# Designing a minibinder for 2-phospho-L-lactate guanylyltransferase

How does a small helical protein hold on to a surface that is part oily, part charged and part bare backbone? That is the problem at this site on 2-phospho-L-lactate guanylyltransferase from candidate division NC10. A strand offers backbone hydrogen bonds, nonpolar side chains lie beside it, and arginines flank the area. Any polar group that a binder buries gives up water and needs a partner in return.

Target sequence: MIVALIPVKALARGKQRLQSLLSAEERHLLSKTMLEDVLSVLTTVPLFDRTFVITSDSEAAALARQYGAGVIKEARQVRQSLSVEAAAAICRQMGAEAMLMLPLDVPQVTPGDLSRIVEKGTASPGIVLVPSRDRLGTNALLARPPDTIPFRFGYDSFRAHQREAEARNLPCEVCELSNLALDIDEIEDLHAFLERPGRTRSHELLHRLGIERRLDVRQGA

Starting minibinder, 87 residues: MSEESKEFYEEYKEEVKKYPKQFKLLNQIEFPDNNSAEDLIKKIKKKEKQVKKAAKDGKDPEKLERLKNQLLALFEEFAQQVEREAQ

The two are predicted to dock like this:
């Protein structure tokens, strides 16, 4: 059994680095829309036996239910590494062989991307890492079994996860995937996202909000 | 409490501390459209309380061992039920 996991912080308070471009309501809607993009792919591909959202946010939990995903409820928001560690322990208790962690910030994820990660992740114990485009972050992590390493999300997490695998003499595969390399966090990420051809809900939203025009005004200012 | 009960309680005390953490993790789960595995979580909760009470009382090591084995069997049954319902 392979479990997909999306750790979700409060949707209404996310994307603070976009606050000069997007209103609070627009940032909230973007976070919600990106979660829907990721949920729709994870719950429909034939790769995962179960998909869970781990969150303290009731709106994120409601979206998970709407898409046929389960919920791991948190009493309060905690650091992402703690959420993923709790989810990994829960996955072990469910008898999961592997867990794929994927954040909501990668709305361009495809079934093909997920297939490539799972195909590289045959070693047990072992991990597969998908780096961010600057290679400072971890934009997907497959762990077989789910609790194989301690999780080190945050600054320079890609190297931190490699070091945890090396310390344990574990296979650590790297899967370079352009759709997953781009996580949407800063204004420059919106530039890159809108330059890519895409028909995601997030693309449609940003187009309807006129974000390209807003980006041009800021650059001129 | 008897010297036998005290020795067994001290030995088992470390395992008993483990089960509340395991239960807290399981109690966080909400399955989509599935009540059978969630029913087992409720049984685990009740059994964990029985184990904790018997360990704290320290009066009947045979009862404590039986309750521990029943709790471990419920954890195994939960994993098996989750696997069955994933199909």
């Amino acid at each position: 059994m392979i479990v997909a996991l999306i750790p979700v912080k409060a949707l209404a308070r996310g994307k603070q680095r976009l606050q000069s471009l997007l209103s609070a309501e627009e940032r909230h809607l973007l976070s919600k829309t990106m979660l829907e993009d990721v949920l729709s792919v994870l719950t429909t591909v034939p790769l995962f036996d179960r998909t869970f959202v781990i969150t303290s946010d009731s709106e994120a939990a409601a979206l998970a239910r709407q898409y046929g995903a389960g919920v791991i409820k948190e009493a309060r928001q905690v650091r992402q590494s703690l959420s993923v560690e709790a989810a990994a322990a829960i996955c072990r208790q469910m008898g999961a062989e592997a867990m794929l962690m994927l954040p909501l910030d990668v709305p361009q994820v495809t079934p093909g991307d997920l297939s490539r990660i799972v195909e590289k992740g045959t070693a047990s114990p072992g991990i597969v890492l998908v780096p961010s485009r600057d290679r400072l972050g971890t934009n997907a992590l497959l762990a077989r079994p789910p609790d194989t390493i301690p999780f080190r999300f945050g600054y320079d997490s890609f190297r931190a996860h490699q070091r945890e695998a090396e310390a344990r003499n574990l296979p650590c595969e790297v899967c370079e995937l352009s759709n997953l390399a781009l996580d949407i966090d800063e204004i420059e990420d919106l530039h890159a996202f809108l330059e890519r051809p895409g028909r995601t809900r997030s693309h449609e939203l940003l187009h309807r909000l006129g974000i390209e025009r807003r980006l041009d005004v800021r650059q001129g200012a | 409490m008897s010297e036998e009960s005290k020795e067994f309680y001290e030995e088992y005390k470390e395992e008993v501390k483990k089960y509340p953490k395991q239960f807290k993790l399981l109690n966080q789960i909400e399955f989509p459209d599935n009540n059978s595995a969630e029913d087992l979580i409720k049984k685990i909760k009740k059994k964990e309380k029985q184990v904790k009470k018997a360990a704290k009382d320290g009066k009947d090591p045979e009862k404590l061992e039986r309750l521990k084995n029943q709790l471990l069997a419920l954890f195994e049954e939960f994993a098996q039920q989750v696997e069955r319902e994933a199909q």

All structures and binding effects described here come from computer prediction, and none from measurement at the bench.

At the start, binder Q28, at the end of helix 2, and E30, in the following loop, form backbone hydrogen bonds with target K73 and V71. E30 also makes a salt bridge with target R65. Binder I29 and F31 lie against a nonpolar patch around target F52 and M94, while binder P32 rests on target G68, A69 and G70. Each step makes substitutions in the best binder so far, called the template.

Step 1. The substitutions are E30Q and R66I, and the prediction is a large improvement over the starting template. Binder Q30 trades the salt bridge with target R65 for a hydrogen bond, keeps its backbone bond to target V71 and touches target K73. On binder helix 4, R66 has no lasting contact, whereas I66 settles against target G95 and E97. The binder shifts, bringing its L25 and N69 onto target Q93 and its L26 onto target M94, while its F78 leaves both. A new foothold for helix 4 plausibly explains the gain, though the two substitutions are not tested separately. Both enter the template.

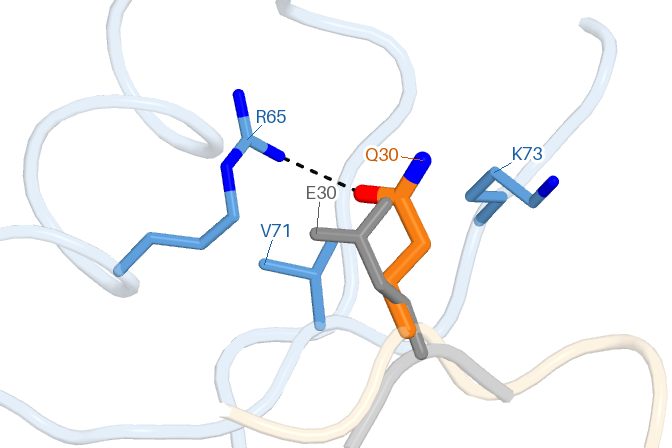
E30Q beside target R65, V71 and K73, with the old side chain in gray, the new one in orange and target residues in blue. These views use one predicted model apiece and draw its polar contacts as dashes; only those that persist from model to model count as bonds in the text.

Step 2. The Q22E and Q30H variant is predicted to engage the target far less strongly than the template. On binder helix 2, Q22 leans on target Q93, but E22 finds no steady partner. In the loop, H30 only grazes target R65, G70 and V71, without the hydrogen bonds that Q30 makes. Helix 4 also loses contacts with target M1, Q93 and G95. The histidine ring may fit poorly beside the strand, and a charge at position 22 may prefer water. The template stays.

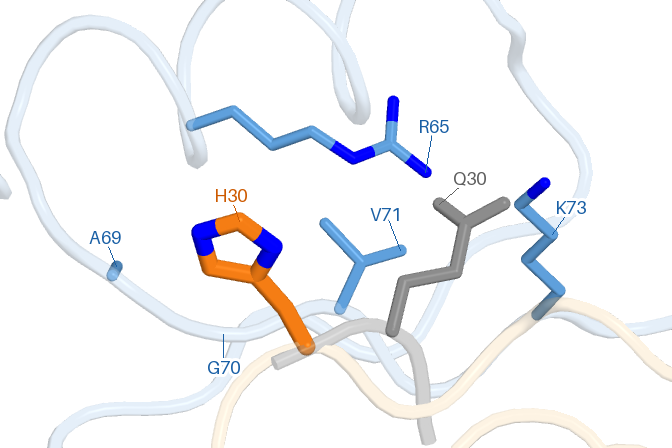
Q30H with target R65, A69, G70, V71 and K73.

Step 3. For this binder, I29L with F31L is expected to hinder binding severely. In the template's loop, I29 contacts target F52, I90 and M94, and F31 contacts target R50 and M94. The variant cannot be placed reliably on the target, so its contacts are unknown. Both positions remain nonpolar, which suggests that shape matters: leucine branches farther from the backbone than isoleucine and lacks phenylalanine's flat ring. Neither substitution is kept.

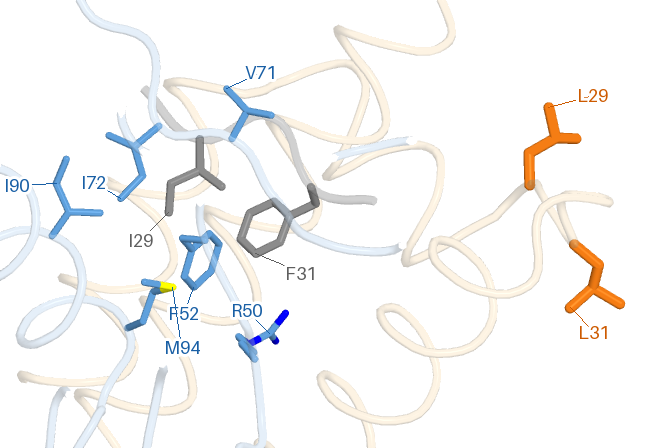
I29L and F31L overlaid on the template's pose, near target R50, F52, I90 and M94.

Step 4. Next comes the binder carrying Q28E and N34S, which falls far short of the template in predicted binding. Binder Q28 pairs its backbone with target K73 and lies against target I90, while loop residue N34 just brushes target G68. No dependable binding arrangement emerges for the variant. Glutamate could make the same backbone bond, so the cost may come from a charge beside nonpolar I90, although the serine could also contribute. The template is unchanged.

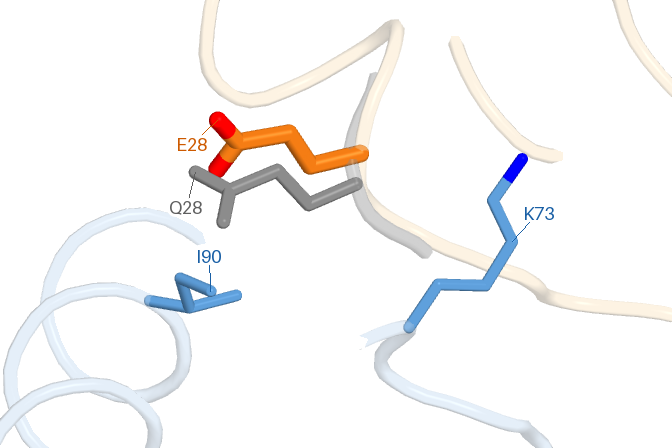
Q28E overlaid on the template's pose, with target K73 and I90.

Step 5. With Q22M and L25M, the computed verdict is much weaker binding than the template's. Both helix 2 positions touch target Q93 before and after, and M25 also reaches target I90. However, the binder shifts, separating its Q28 from target I90, its I29 from target M94 and its I66 from target E97. The methionine pair seems to gain local contact at the expense of the wider fit, and it is dropped.

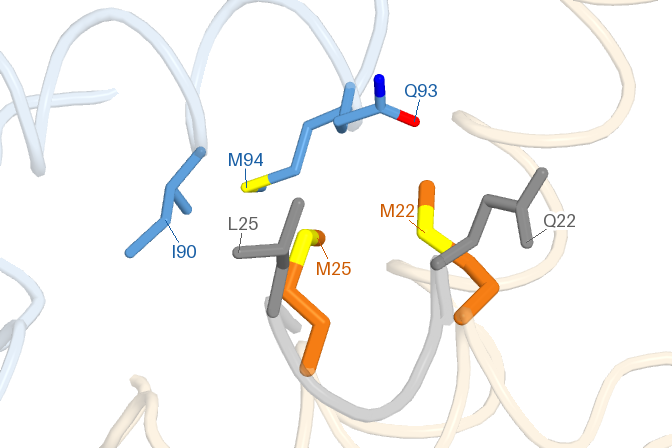
Q22M and L25M with target I90, Q93 and M94.

Step 6. The I29M and F31D variant is modelled as holding the target far more weakly than the template does. These loop positions normally cover target R50, F52, I90 and M94, and the variant has no trustworthy placement. Aspartate might look like a partner for R50, but it removes an aromatic ring and brings charge to an oily patch. Methionine also replaces a compact, branched side chain with a flexible one. Either could be responsible, and neither carries forward.

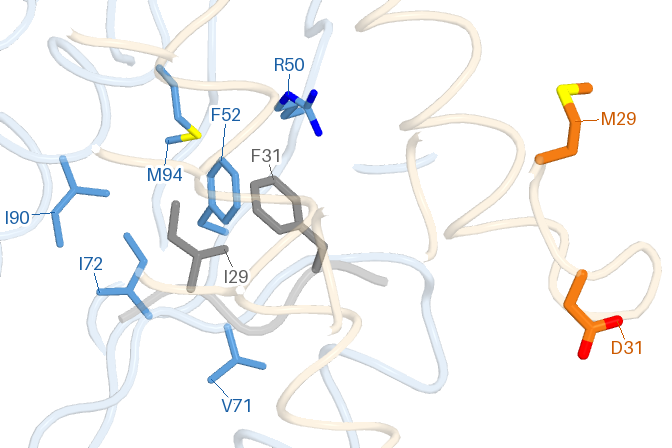
I29M and F31D overlaid on the template's pose, near target R50, F52, I90 and M94.

Step 7. For this binder, Q30E with Q70L is predicted to help binding. Restoring E30 brings back the salt bridge with target R65 and preserves the backbone bond to target V71. On helix 4, L70 touches target M1 and G95 as Q70 does, but gives up the hydrogen bond to the G95 backbone. Binder N69 gains a hydrogen bond to the backbone of target R92. The recovered charge pair is a likely contributor, though its effect is not isolated. This variant becomes the template.

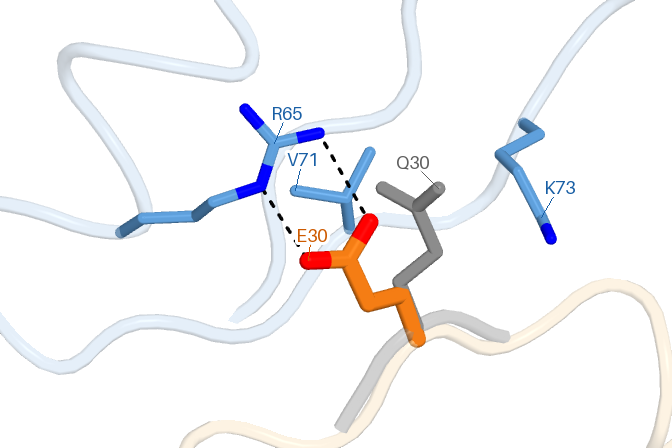
Q30E with target R65, V71 and K73.

Step 8. The binder carrying L26N and P32Y underperforms the template by a wide margin in modelled binding. In the template, L26 on helix 2 meets target M94, and loop residue P32 fits against target G68, A69 and G70. The variant's position on the target is uncertain. Asparagine would put a polar amide against methionine, while tyrosine would add bulk close to the target backbone and remove proline's restraint on the loop. Both are set aside.

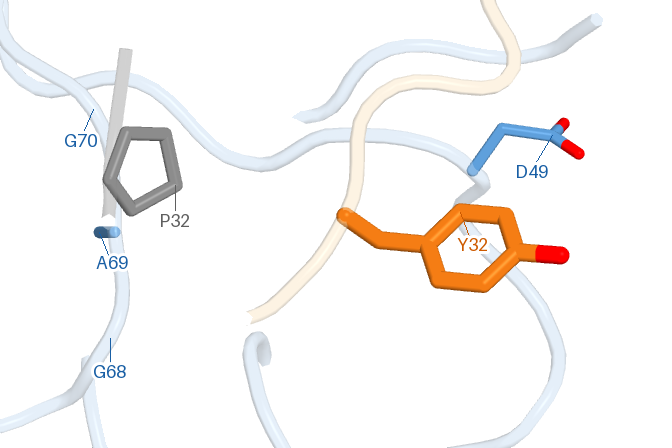
P32Y overlaid on the template's pose, with target D49, G68, A69 and G70.

Step 9. The substitutions are E30M and L70P, and predicted binding is greatly weakened relative to the template. Binder E30 pairs with target R65, and L70 rests against target M1 and G95. There is no reliable complex for the variant, but chemistry suggests two problems. Methionine cannot form a salt bridge, and proline lacks the backbone hydrogen needed to continue helix 4 smoothly. The template stands.

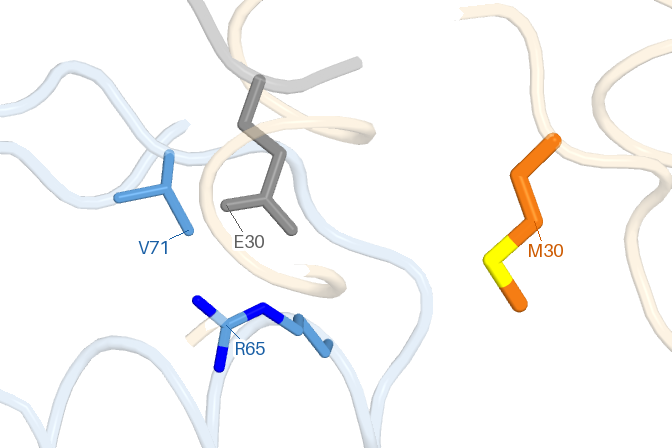
E30M overlaid on the template's pose, with target R65 and V71.

Step 10. The I29V and L70Q variant is predicted to engage the target more strongly than the template. The smaller V29 stays against target F52 but no longer reaches target I90 or M94. Binder Q70 keeps the contacts with target M1 and G95 and recovers its hydrogen bond to the G95 backbone. Target Q93 gains contact with binder L26 and a hydrogen bond from binder N69, while its backbone loses one from binder Q22. Valine retains isoleucine's branching next to the backbone, and may preserve the loop's shape while letting the helices settle. Both substitutions carry forward.

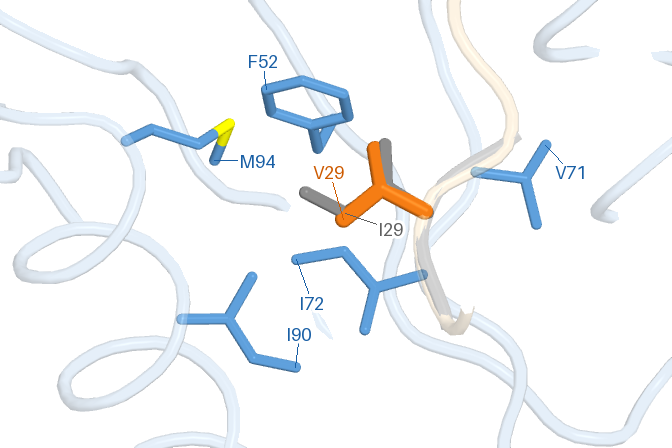
I29V with target F52, V71, I72, I90 and M94.

Step 11. For this binder, Q22M with E30R is computed to hinder binding greatly. The template has Q22 against target Q93 and E30 paired with target R65, and the variant finds no convincing way to sit. Arginine at position 30 would replace attraction with repulsion between positive charges. Q22M also appears in the unfavorable pair of step 5, so it may share the blame. Neither is adopted.

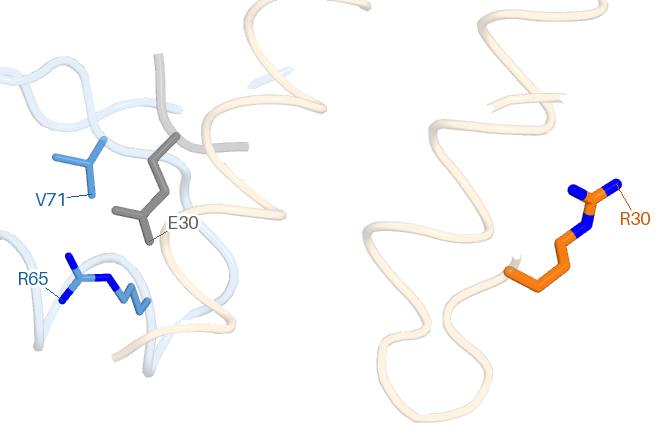
E30R overlaid on the template's pose, with target R65 and V71.

Step 12. Here the binder carries L25H and L72R, and it trails the template in predicted binding. H25 touches target Q93, as L25 does. On helix 4, L72 only skims Q93, and R72 makes no lasting contact. Binder Q22 and L26 lose touch with Q93, and binder N69 loses its hydrogen bond to it. Replacing the leucines with polar side chains may disturb how the two helices gather around this glutamine. The template remains.

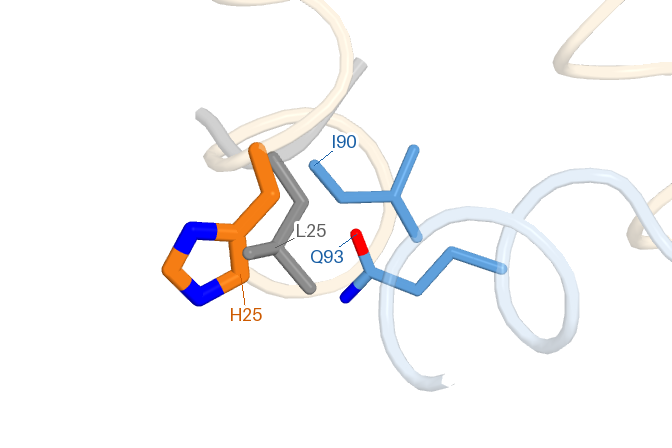
L25H with target I90 and Q93.

Step 13. With L25M and I66Y, the prediction is binding about unchanged from the template. M25 keeps the contact with target Q93 and adds target A89 and I90. Y66 keeps target G95 and E97 and adds target A96. The contacts do not explain why this wider coverage brings no gain. The result does hint that L25M alone is not behind the loss in step 5. The template keeps L25 and I66.

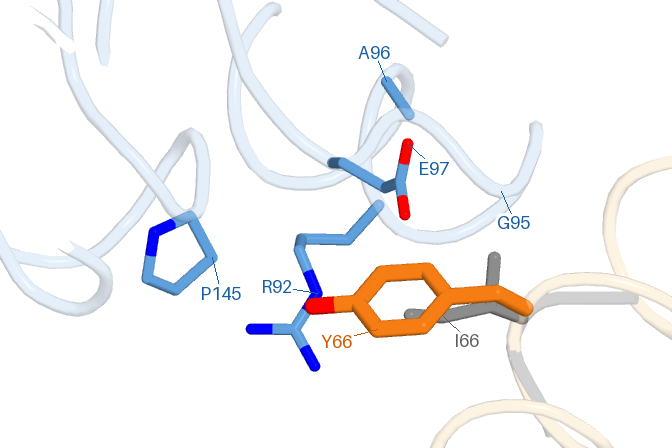
I66Y with target R92, G95, A96, E97 and P145.

Step 14. The Q22D and L74F variant is expected to bind less strongly than the template. The shorter, charged D22 hardly reaches target Q93, and binder N69 loses its hydrogen bond to that residue. On helix 4, F74 is as marginal against target R50 as L74 is. Binder Q28 gains a hydrogen bond to the backbone of target K73, apparently too little to compensate. As in step 2, an acid at position 22 accompanies a looser fit around Q93. The pair is discarded.

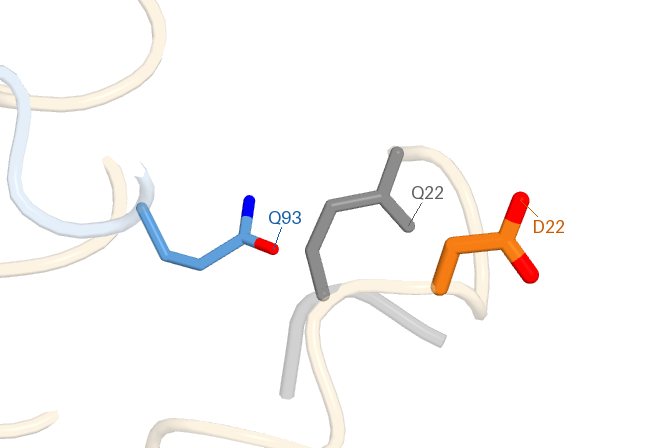
Q22D with target Q93.

Step 15. For this binder, N34R with A73V is predicted to hinder binding. Loop residue R34 still touches target G68 but lacks N34's hydrogen bond to its backbone. On helix 4, V73 meets target M94, as A73 does. Binder L25 gains target I90 and V29 gains target M94, but binder L26, Q28 and I66 part from target Q93, I90 and E97, respectively. The missing bond or valine's extra bulk may unsettle the fit, and neither substitution is kept.

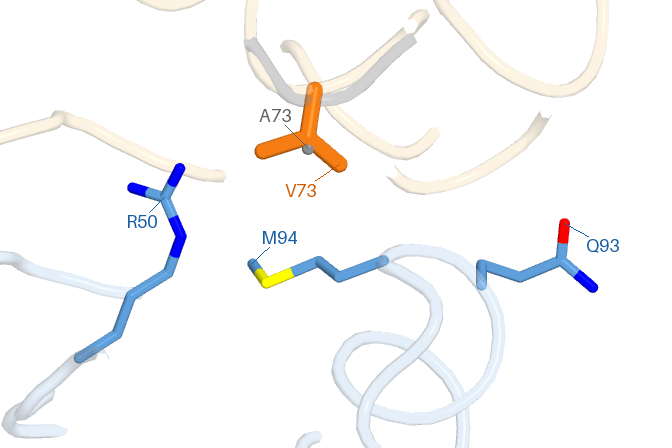
A73V with target R50, Q93 and M94.

The best design overall is the template from step 10, with a confidently modelled interface and far better predicted binding than the start. Because positions 30 and 70 return to their original residues, it differs from the start only by I29V and R66I.

Final sequence: MSEESKEFYEEYKEEVKKYPKQFKLLNQVEFPDNNSAEDLIKKIKKKEKQVKKAAKDGKDPEKLEILKNQLLALFEEFAQQVEREAQ

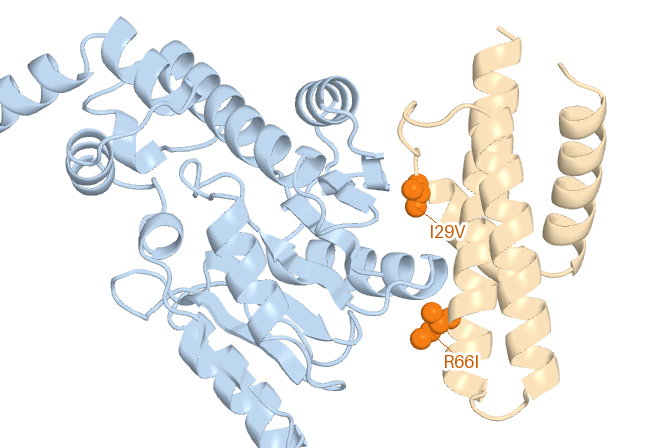
The final complex, with the target in pale blue, the binder in pale orange and the side chains changed by I29V and R66I as orange spheres.

So what does this target want? Since substitutions come in pairs, preferences at single positions are inferences. The predictions favor a binder whose backbone at Q28 and E30 pairs with the target strand at K73 and V71, with a negative charge at position 30 facing target R65. They favor valine or isoleucine at 29 and phenylalanine at 31 over target F52, followed by a compact proline at 32 and a hydrogen-bonding asparagine at 34 near target G68.

On the helices, the predictions favor surrounding target Q93 with neutral amides at binder positions 22 and 69 and nonpolar side chains at 25 and 26. An uncharged, bulky residue at 66 covers target G95 and E97, and binder Q70 bonds to the G95 backbone. A small A73 sits against target M94, and binder E77 forms a salt bridge with target R50.

The predictions disfavor designs with acids at binder positions 22, 28 or 31, histidine, methionine or arginine at 30, leucine or methionine at 29, a bulky ring at 32, or proline at 70. Added contact is not enough by itself, as larger side chains here often touch more of the target with no gain in predicted binding.